The target is small nuclear ribonucleoprotein F: MSAGMPINPKPFLNGLTGKPVLVKLKWGQEYKGFLVSVDGYMNMQLANTEEVIEGSVTGNLGEVLIRCNNVLYIKGMEDDDEEGEMRD

The starting binder is a 125-residue nanobody: QVQLVESGGGLVQAGGSLRLSCAASGRTFDILVMGWFRQAPGKEREFVAAIIWSTGSTYYADSVKGRFTISRDNAKNTVYLQMNSLKPEDTAVYYCAASDPDVIIIRRLESYNYWGQGTQVTVSS

This is the structural model for those sequences.
């Protein structure tokens, strides 16, 4: 069980490194990209990042750095789960 | 506020090298990214290189990859751009830039909110 709940501990973020992720900010902005690295302050570097507005990709941003204090949640976008499988 | 001061520009022959420096001062503890942009006459300012302050990760424009190296000295709040194998096409004013916003699009000048005065680099053929 672990019902898809977003977790901010460092081992969870390290487990997402190198994987596609969705990052939701506290103010509503969403970004899809590959999680490249997480620093000691939990700031996140994303590659191939797309901005998502109201469910639609609206821009390709490339490399993006996001401050962790603005993140509401981050979740993996597993290749096998892209069609709707919930991460448990 | 953050102040950025560039140095190290000048005239150099093609194939030569220059090292640019950018010293940051003021409220620098919130800066996450520092980088370099350049502007040739009649062209728009373009991305050259950037470094993530906390991790040391680096990013380069394709046109300079393999020839330029960005590095940092955290103790001095200083970023360097080592420019090797310079070409006449590298002639431009080089600007140091820094960013502290919540979301930073590394390669886009709009994400950088602190800028230096620029230093001229001229590469003669």
């Amino acid at each position: 069980m672990s019902a898809g709940m977003p977790i901010n501990p460092k081992p969870f973020l390290n487990g997402l490194t190198g994987k596609p992720v969705l990052v939701k900010l506290k103010w509503g902005q969403e970004y899809k990209g590959f999680l490249v690295s997480v620093d000691g302050y939990m700031n996140m570097q994303l590659a191939n990042t797309e901005e998502v507005i109201e469910g639609s990709v609206t821009g390709n941003l490339g490399e993006v750095l996001i401050r962790c204090n603005n993140v509401l949640y981050i979740k993996g976008m597993e290749d096998d789960d892209e069609e709707g499988e919930m991460r448990d | 506020q953050v102040q950025l001061v560039e140095s190290g520009g000048g005239l150099v022959q093609a194939g030569g090298s220059l090292r640019l420096s950018c010293a940051a001062s003021g409220r620098t503890f919130d800066i996450l990214v520092m980088g370099w942009f350049r502007q040739a006459p009649g062209k728009e300012r373009e991305f050259v290189a950037a470094i993530i302050w906390s991790t040391g990760s680096t990013y380069y424009a394709d046109s300079v990859k393999g020839r330029f190296t960005i590095s940092r000295d955290n103790a001095k709040n200083t970023v360097y751009l080592q420019m090797n194998s310079l070409k006449p096409e590298d002639t431009a004013v080089y600007y140091c830039a820094a960013s502290d916003p919540d979301v930073i699009i590394i390669r886009r000048l709009e994400s950088y909110n602190y800028w230096g005065q620029g230093t001229q680099v001229t590469v003669s053929s």

The site lies mostly on the target's strands. The nanobody's CDR3 loop runs alongside target residues E63 to R67, pairing backbone to backbone, while CDR2 meets the target's D39 and Q45 and CDR1 reaches its L65 and R67. Numbering is sequential along each chain and follows no antibody scheme.

Every structure and binding effect described here is a computed prediction, with no measurement behind it. Each mutant is made from the best design so far, called the parent, and compared with it. Substitutions are always in the binder.

Relative to the starting parent, D100S, I105P and R108V together are predicted to disfavor complex formation. In the parent, these CDR3 residues hydrogen-bond to the target's R67, rest against its L61 and bond to its N60 backbone, respectively. The mutant cannot be placed reliably, so its contacts are unknown. Proline may distort the paired stretch of CDR3, but no single substitution can be blamed.

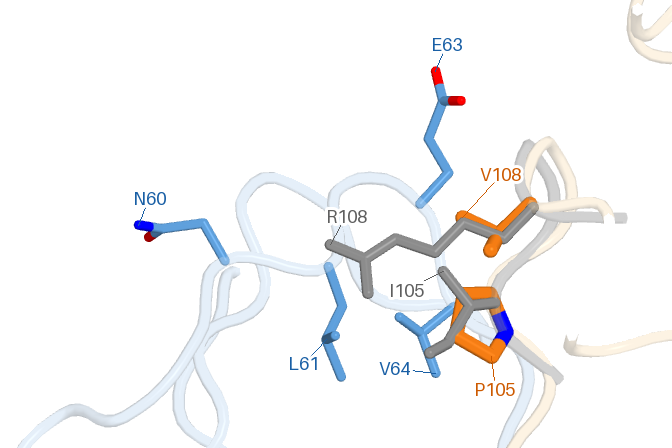
I105P and R108V near target N60, L61, E63 and V64, with old side chains in gray, new ones in orange and target residues in blue. Each close-up shows one of several predicted models, with close polar atoms joined by dashes; the text counts only contacts that most of the models share.

Introduced into CDR1, L32I gives a lower predicted affinity. Leucine lies against the target's L65 and R67, whereas isoleucine keeps only R67, and the binder's nearby D30 loses its backbone hydrogen bond to that arginine. Branching closer to the backbone probably gives the side chain a poorer shape for reaching L65.

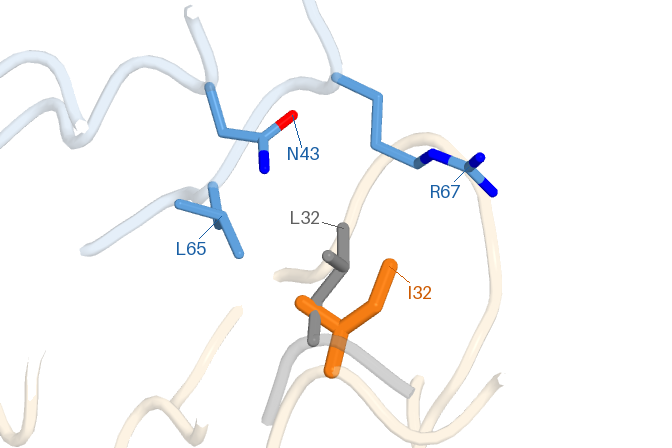
L32I with target N43, L65 and R67.

After S54D, the binder is expected to lose affinity. This CDR2 serine sits against the target's D39 and hydrogen-bonds to it. Aspartate replaces that pairing with neighboring negative charges, and their repulsion likely outweighs a new contact between the binder's D102 and the target's R67.

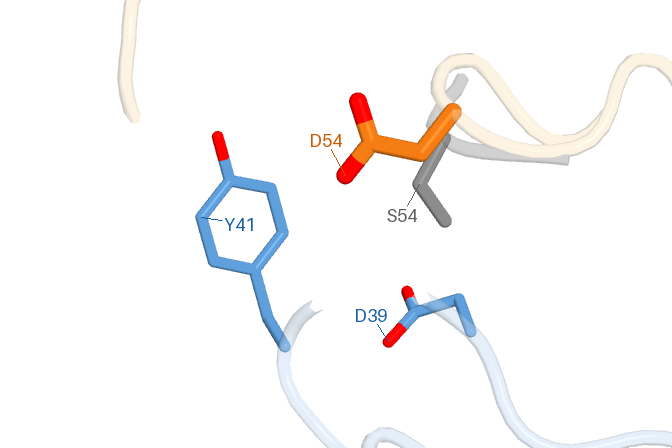
S54D with target D39 and Y41.

Swapped into the parent, P101T, V103K and I105L impair modelled binding. In the parent's CDR3, P101 only grazes the target's R67, V103 nestles against its Y31 and I66, and I105 meets its L61. The mutant has no trustworthy bound structure. A lysine in V103's hydrophobic surroundings is a plausible problem, though untested alone.

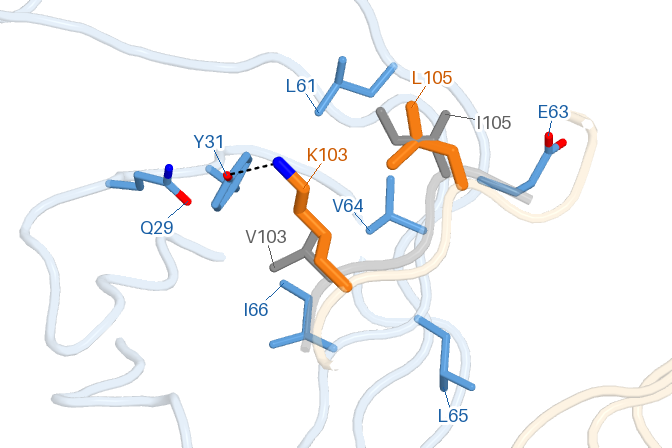
V103K and I105L with target residues including Y31, L61 and I66.

P101K within CDR3 favors binding in the prediction, and this mutant becomes the parent. Lysine, like proline, merely brushes the target's R67, so the contacts do not explain the gain. One possibility is that removing proline's ring lets the loop settle more comfortably.

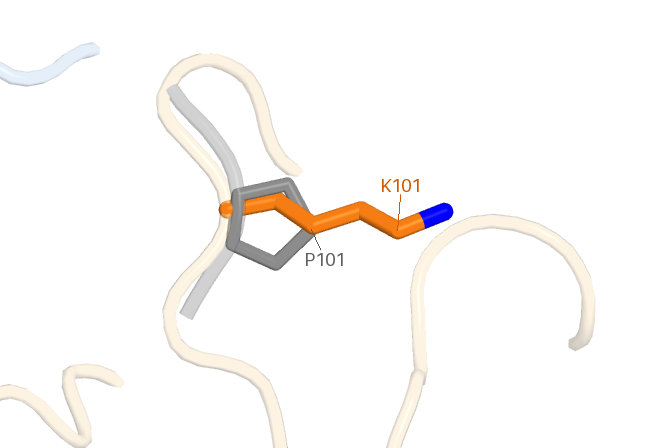
P101K, with no target residue near enough to be drawn.

When you put I105V into the binder, predicted affinity holds. Valine is a carbon shorter than isoleucine but still rests against the target's L61, suggesting that the extra carbon adds little. A tie does not replace the parent, so I105 stays.

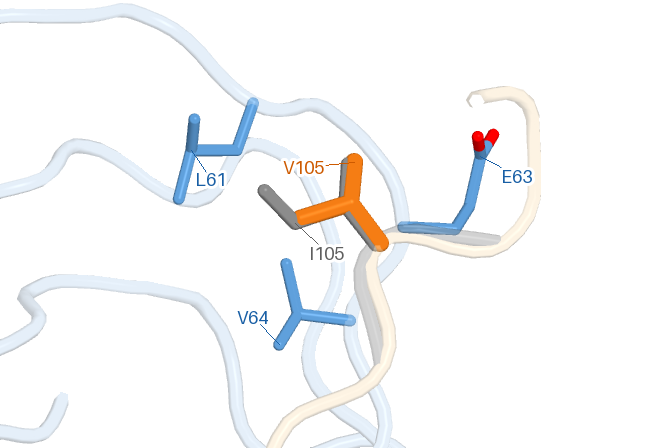
I105V with target L61, E63 and V64.

Compared with the parent, V103A seems to disfavor the modelled complex. Valine sits firmly against the target's Y31, while alanine makes only glancing contact with Y31 and the neighboring L25, L65 and I66. A lone methyl group is probably too small to fill this hydrophobic patch.

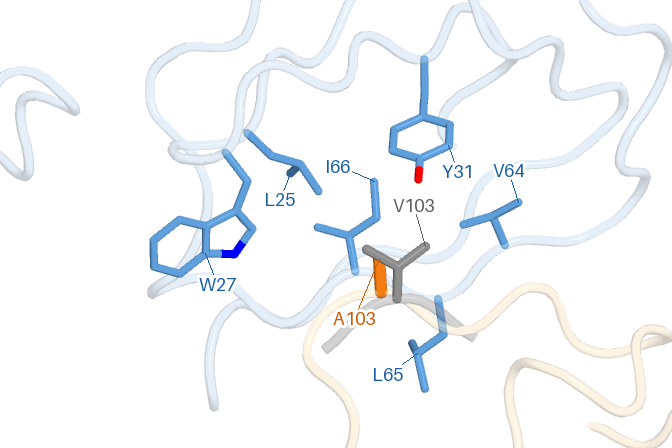
V103A with target residues including L25, Y31, L65 and I66.

Introduced into the binder, L32M conserves the computed affinity. Methionine keeps leucine's contacts with the target's L65 and R67 and also reaches its N43, to no evident benefit. Taken with L32I, this suggests that position 32 needs enough reach to cover L65. The parent keeps its leucine.

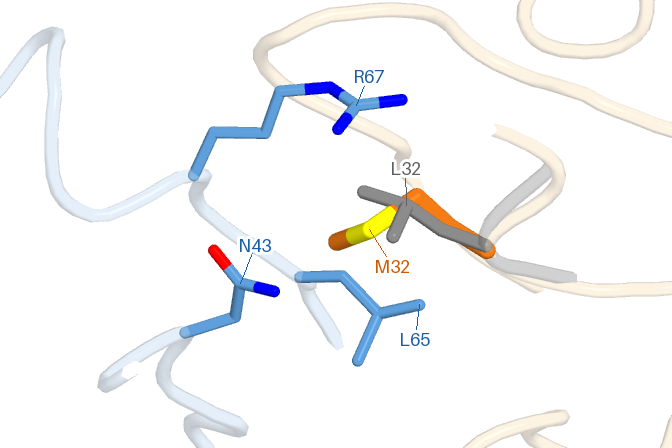
L32M with target N43, L65 and R67.

After T55V, D102E and I106M, the binder shows a predicted loss in affinity. In CDR3, E102 preserves aspartate's backbone pairing and salt bridge with the target's R67 and its hydrogen bond to N70. M106 stays paired with the target's E63 and adds contact with L65, while V103 picks up the target's I66.

The visible losses are in CDR2. Lacking threonine's hydroxyl, V55 gives up the hydrogen bond to the target's Q45, and both it and S54 lose their snug fit against the target's D39. That may matter, but the substitutions' effects cannot be separated.

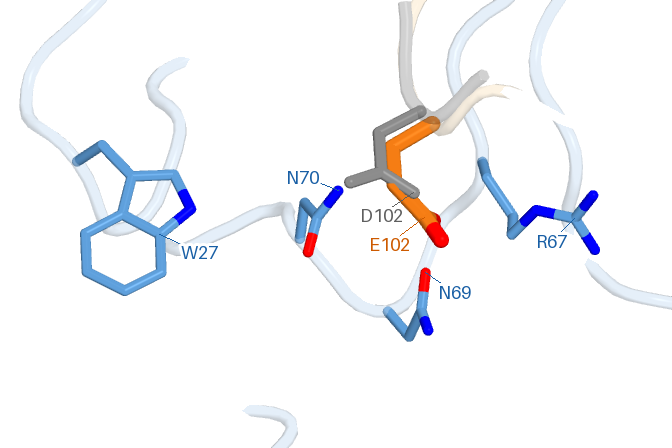
D102E with target W27, R67, N69 and N70.

Swapped into CDR3, R108Y impairs predicted binding. Arginine hydrogen-bonds to the backbone of the target's N60. Tyrosine instead leans on the target's L61, and the binder's I105 gains contact with target V64. The added hydrophobic contact apparently does not replace what a long, flexible, charged side chain offers here.

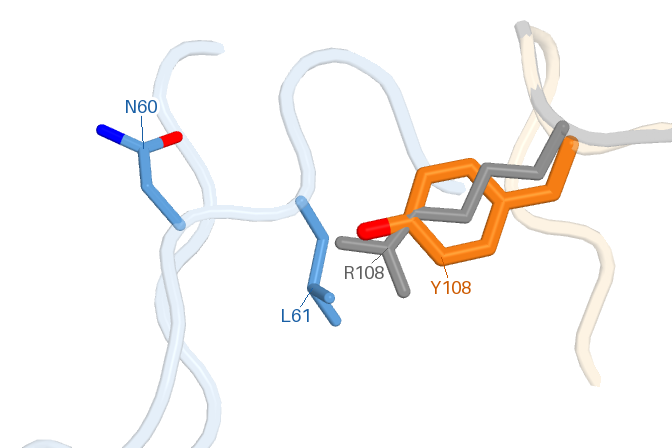
R108Y with target N60 and L61.

V33A, K101L and E110R together have a neutral influence on modelled binding and are not kept. Binder positions 33 and 110 have no lasting target contact before or after, and L101 skims the target's R67 as lysine did, hinting that a positive charge there is dispensable. The binder's T55 loses contact with target D39, and R108 loses its bond to target N60, so that bond alone may not explain arginine's value.

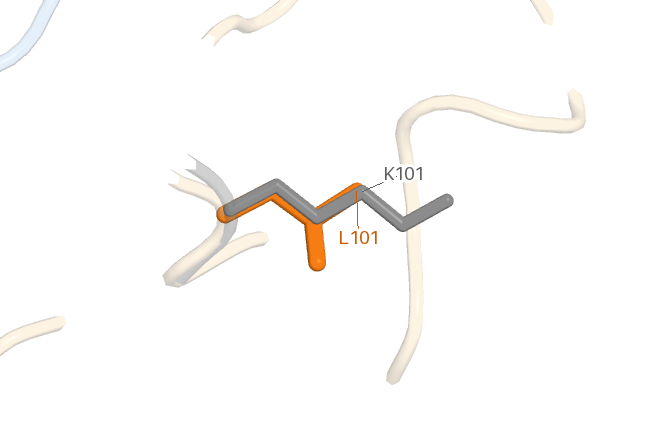
K101L, with no target residue within drawing range.

When you put F29Y, D30N and T55A into the binder, computed affinity holds, and the parent stands. Position 29 makes no stable target contact either way. N30 retains the hydrogen bond to the target's R67, as a bond made through the backbone can. A55 loses threonine's contact with target D39 and its bond to Q45. Those look expendable here, which weakens the case against T55V in the earlier triple mutant.

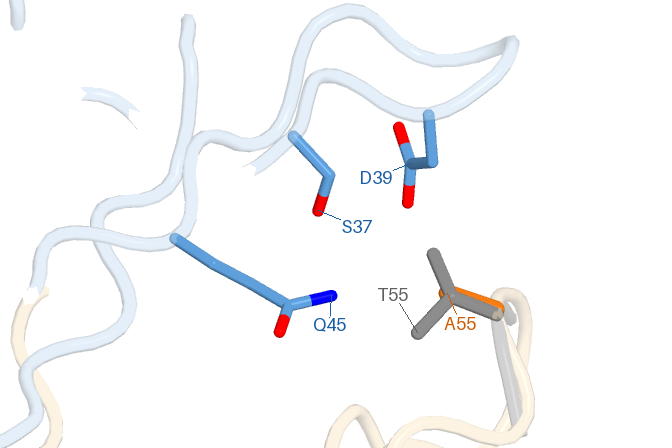
T55A with target S37, D39 and Q45.

Relative to the parent, L32W, D102G and V103P are predicted to strongly disfavor complex formation. W32 spreads across the target's N43, L65, I66 and R67, P103 touches its L25 as well as Y31, and I106 gains its L65. But G102 loses the backbone pairing and salt bridge with the target's R67, along with the hydrogen bond to N70. In CDR2, T55 and S57 let go of target Q45, and T55 also leaves D39.

Losing the polar network at position 102 is a likely cause, although a bulky tryptophan or a rigid proline could also shift the loops. Touching more of the target is no guarantee of a better design.

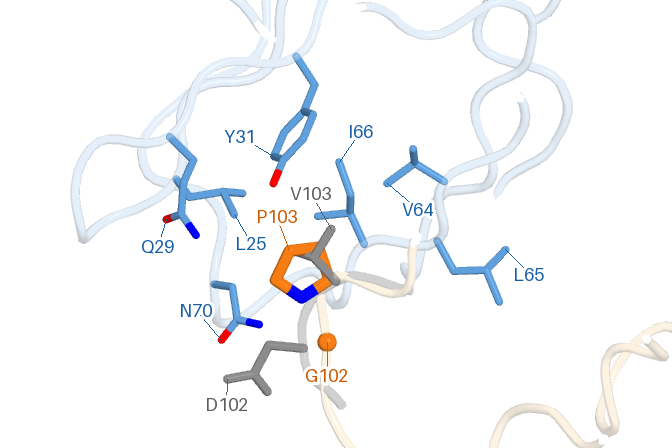
V103P and D102G with target residues including L25, Y31 and N70.

Introduced into CDR1, F29Q leaves predicted affinity about the same and is not carried forward. Neither the aromatic ring nor the polar amide engages the target consistently, which probably explains why so different a side chain is tolerated.

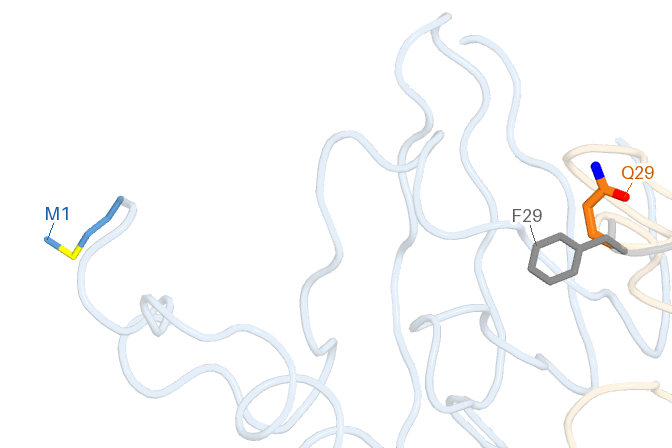
F29Q with target M1.

After R108F, the binder is expected to lose affinity. Like tyrosine, phenylalanine trades the bond to the target's N60 backbone for contact with L61, while I105 gains target V64. The binder's K101 also gains a backbone hydrogen bond to target R67, and T55 loses contact with D39. With or without a hydroxyl, an aromatic ring seems to suit position 108 less well than arginine.

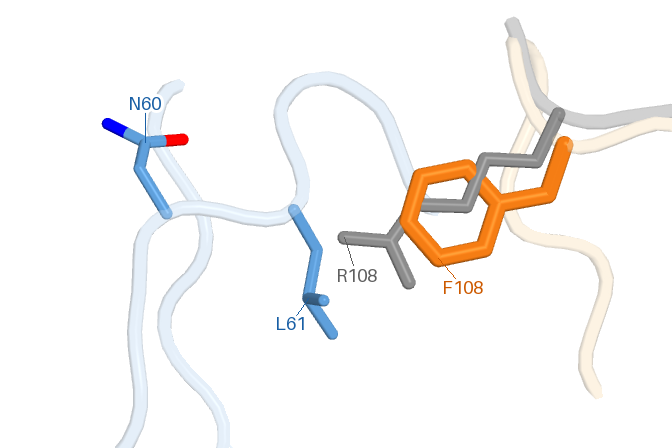
R108F with target N60 and L61.

Swapped into the parent, F29Y, D30E and R107E impair computed binding. Y29 stays out of steady contact, and E30 keeps its backbone bond to the target's R67 while adding a salt bridge to it. In CDR3, R107 lay against the target's E63 and formed a salt bridge, and glutamate loses both interactions. Reversing the charge near an acidic target residue is the likeliest culprit, though it is not isolated here.

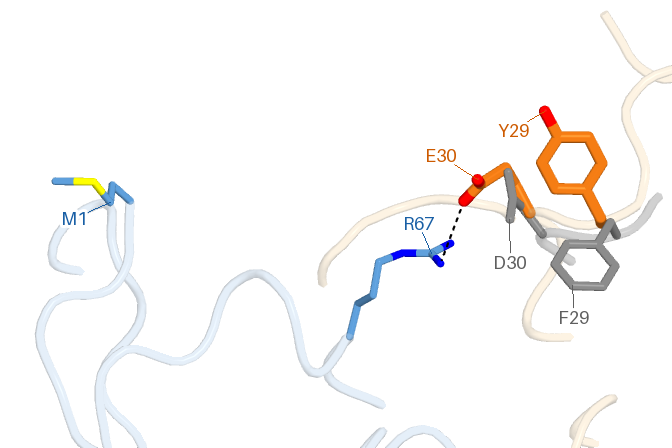
D30E and F29Y with target M1 and R67.

R107K within CDR3 has a neutral influence on predicted binding, so arginine stays. Lysine makes only slight contact with the target's E63, and the salt bridge disappears. Together with the glutamate mutant, this suggests that a compatible charge matters more at position 107 than a precise salt bridge.

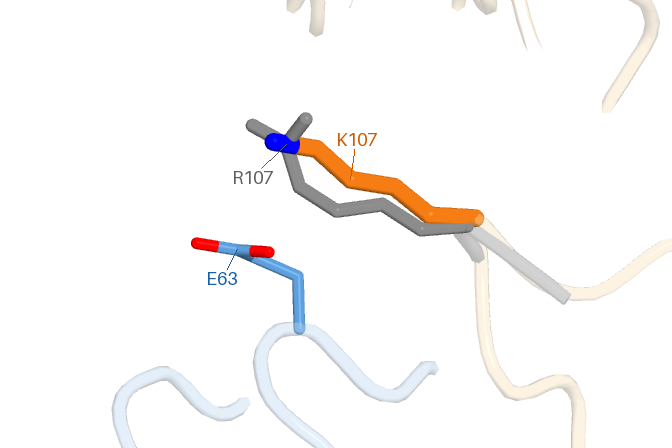
R107K with target E63.

When you put F29L, K101F and I105V into the binder, modelled affinity holds, and the parent is unchanged. L29 has no regular target partner, F101 only grazes the target's R67, and V105 keeps its L61 contact. The binder's D102 also settles against target R67. Position 101 again accepts an uncharged residue, consistent with the idea that P101K helped by removing proline.

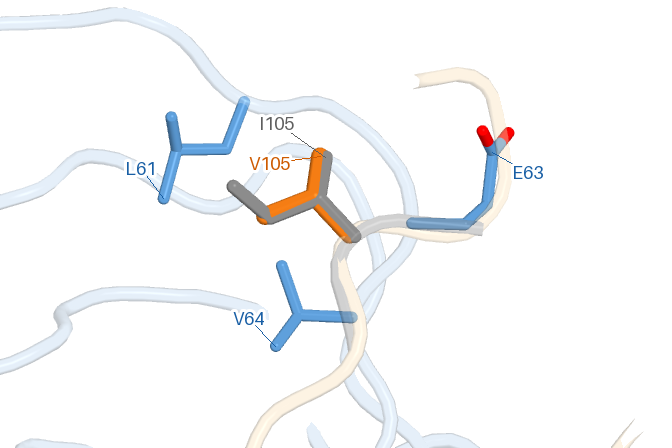
I105V with target L61, E63 and V64.

Against the parent, S57G, Y59F and I105V are predicted to favor complex formation, and all three are kept. In CDR2, G57 and F59 lack the hydroxyls that hydrogen-bonded to the target's Q45, and T55 loses its bond to Q45 too. F59 still lies against the target's E63, V105 still meets its L61, and I106 gains its L65.

Since I105V alone was neutral, the gain probably involves one or both CDR2 substitutions, or the combination. The bonds to Q45 may have been worth little, because polar groups must give up water to make them, and releasing them may let the binder sit better against L65.

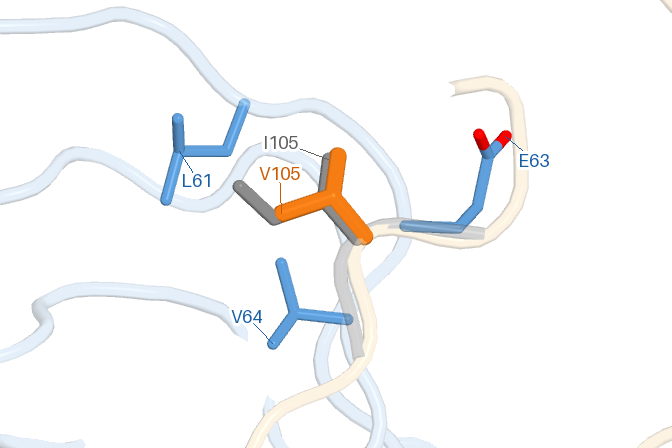
I105V beside target L61, E63 and V64.

That mutant is the best design overall, carrying S57G, Y59F, P101K and I105V: QVQLVESGGGLVQAGGSLRLSCAASGRTFDILVMGWFRQAPGKEREFVAAIIWSTGGTFYADSVKGRFTISRDNAKNTVYLQMNSLKPEDTAVYYCAASDKDVIVIRRLESYNYWGQGTQVTVSS

Its predicted binding is far better than the starting nanobody's, although confidence in the modelled interface is only moderate.

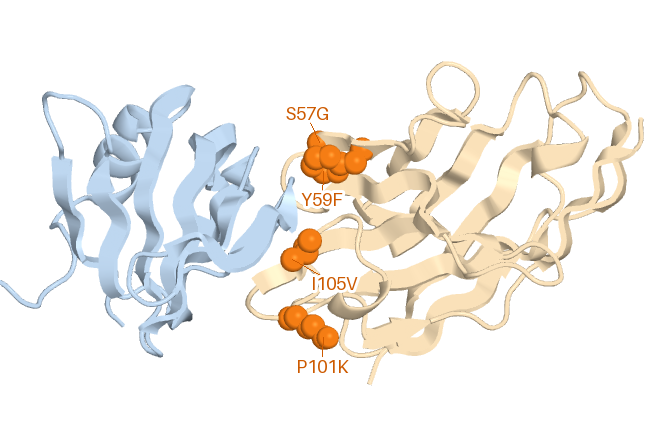
The final complex, with the target in pale blue, the binder in pale orange and side chains that differ from the start as orange spheres.

For this target, the predictions favor a CDR3 whose positions 102, 104 and 106 pair backbone to backbone with the target's R67, L65 and E63. Keep an acidic side chain at binder position 102 for the target's R67 and N70. Between the paired residues, they favor valine at 103 against the target's Y31 and valine or isoleucine at 105 against its L61. Position 107 does well with a positive charge near target E63, and 108 with arginine near target N60.

In the binder's other loops, they favor leucine or methionine at 32 near the target's L65 and R67, and serine at 54 to hydrogen-bond with its D39. Glycine at 57 and phenylalanine at 59 work as part of the best combination, so hydrogen bonds to the target's Q45 appear optional. Binder position 29 is permissive, and 101 accepts several replacements for proline.

The predictions argue against isoleucine at binder position 32, aspartate at 54, alanine at 103, and tyrosine or phenylalanine at 108. On the less certain evidence of combined substitutions, they also discourage a negative charge at 107 and glycine or proline within the paired stretch of CDR3.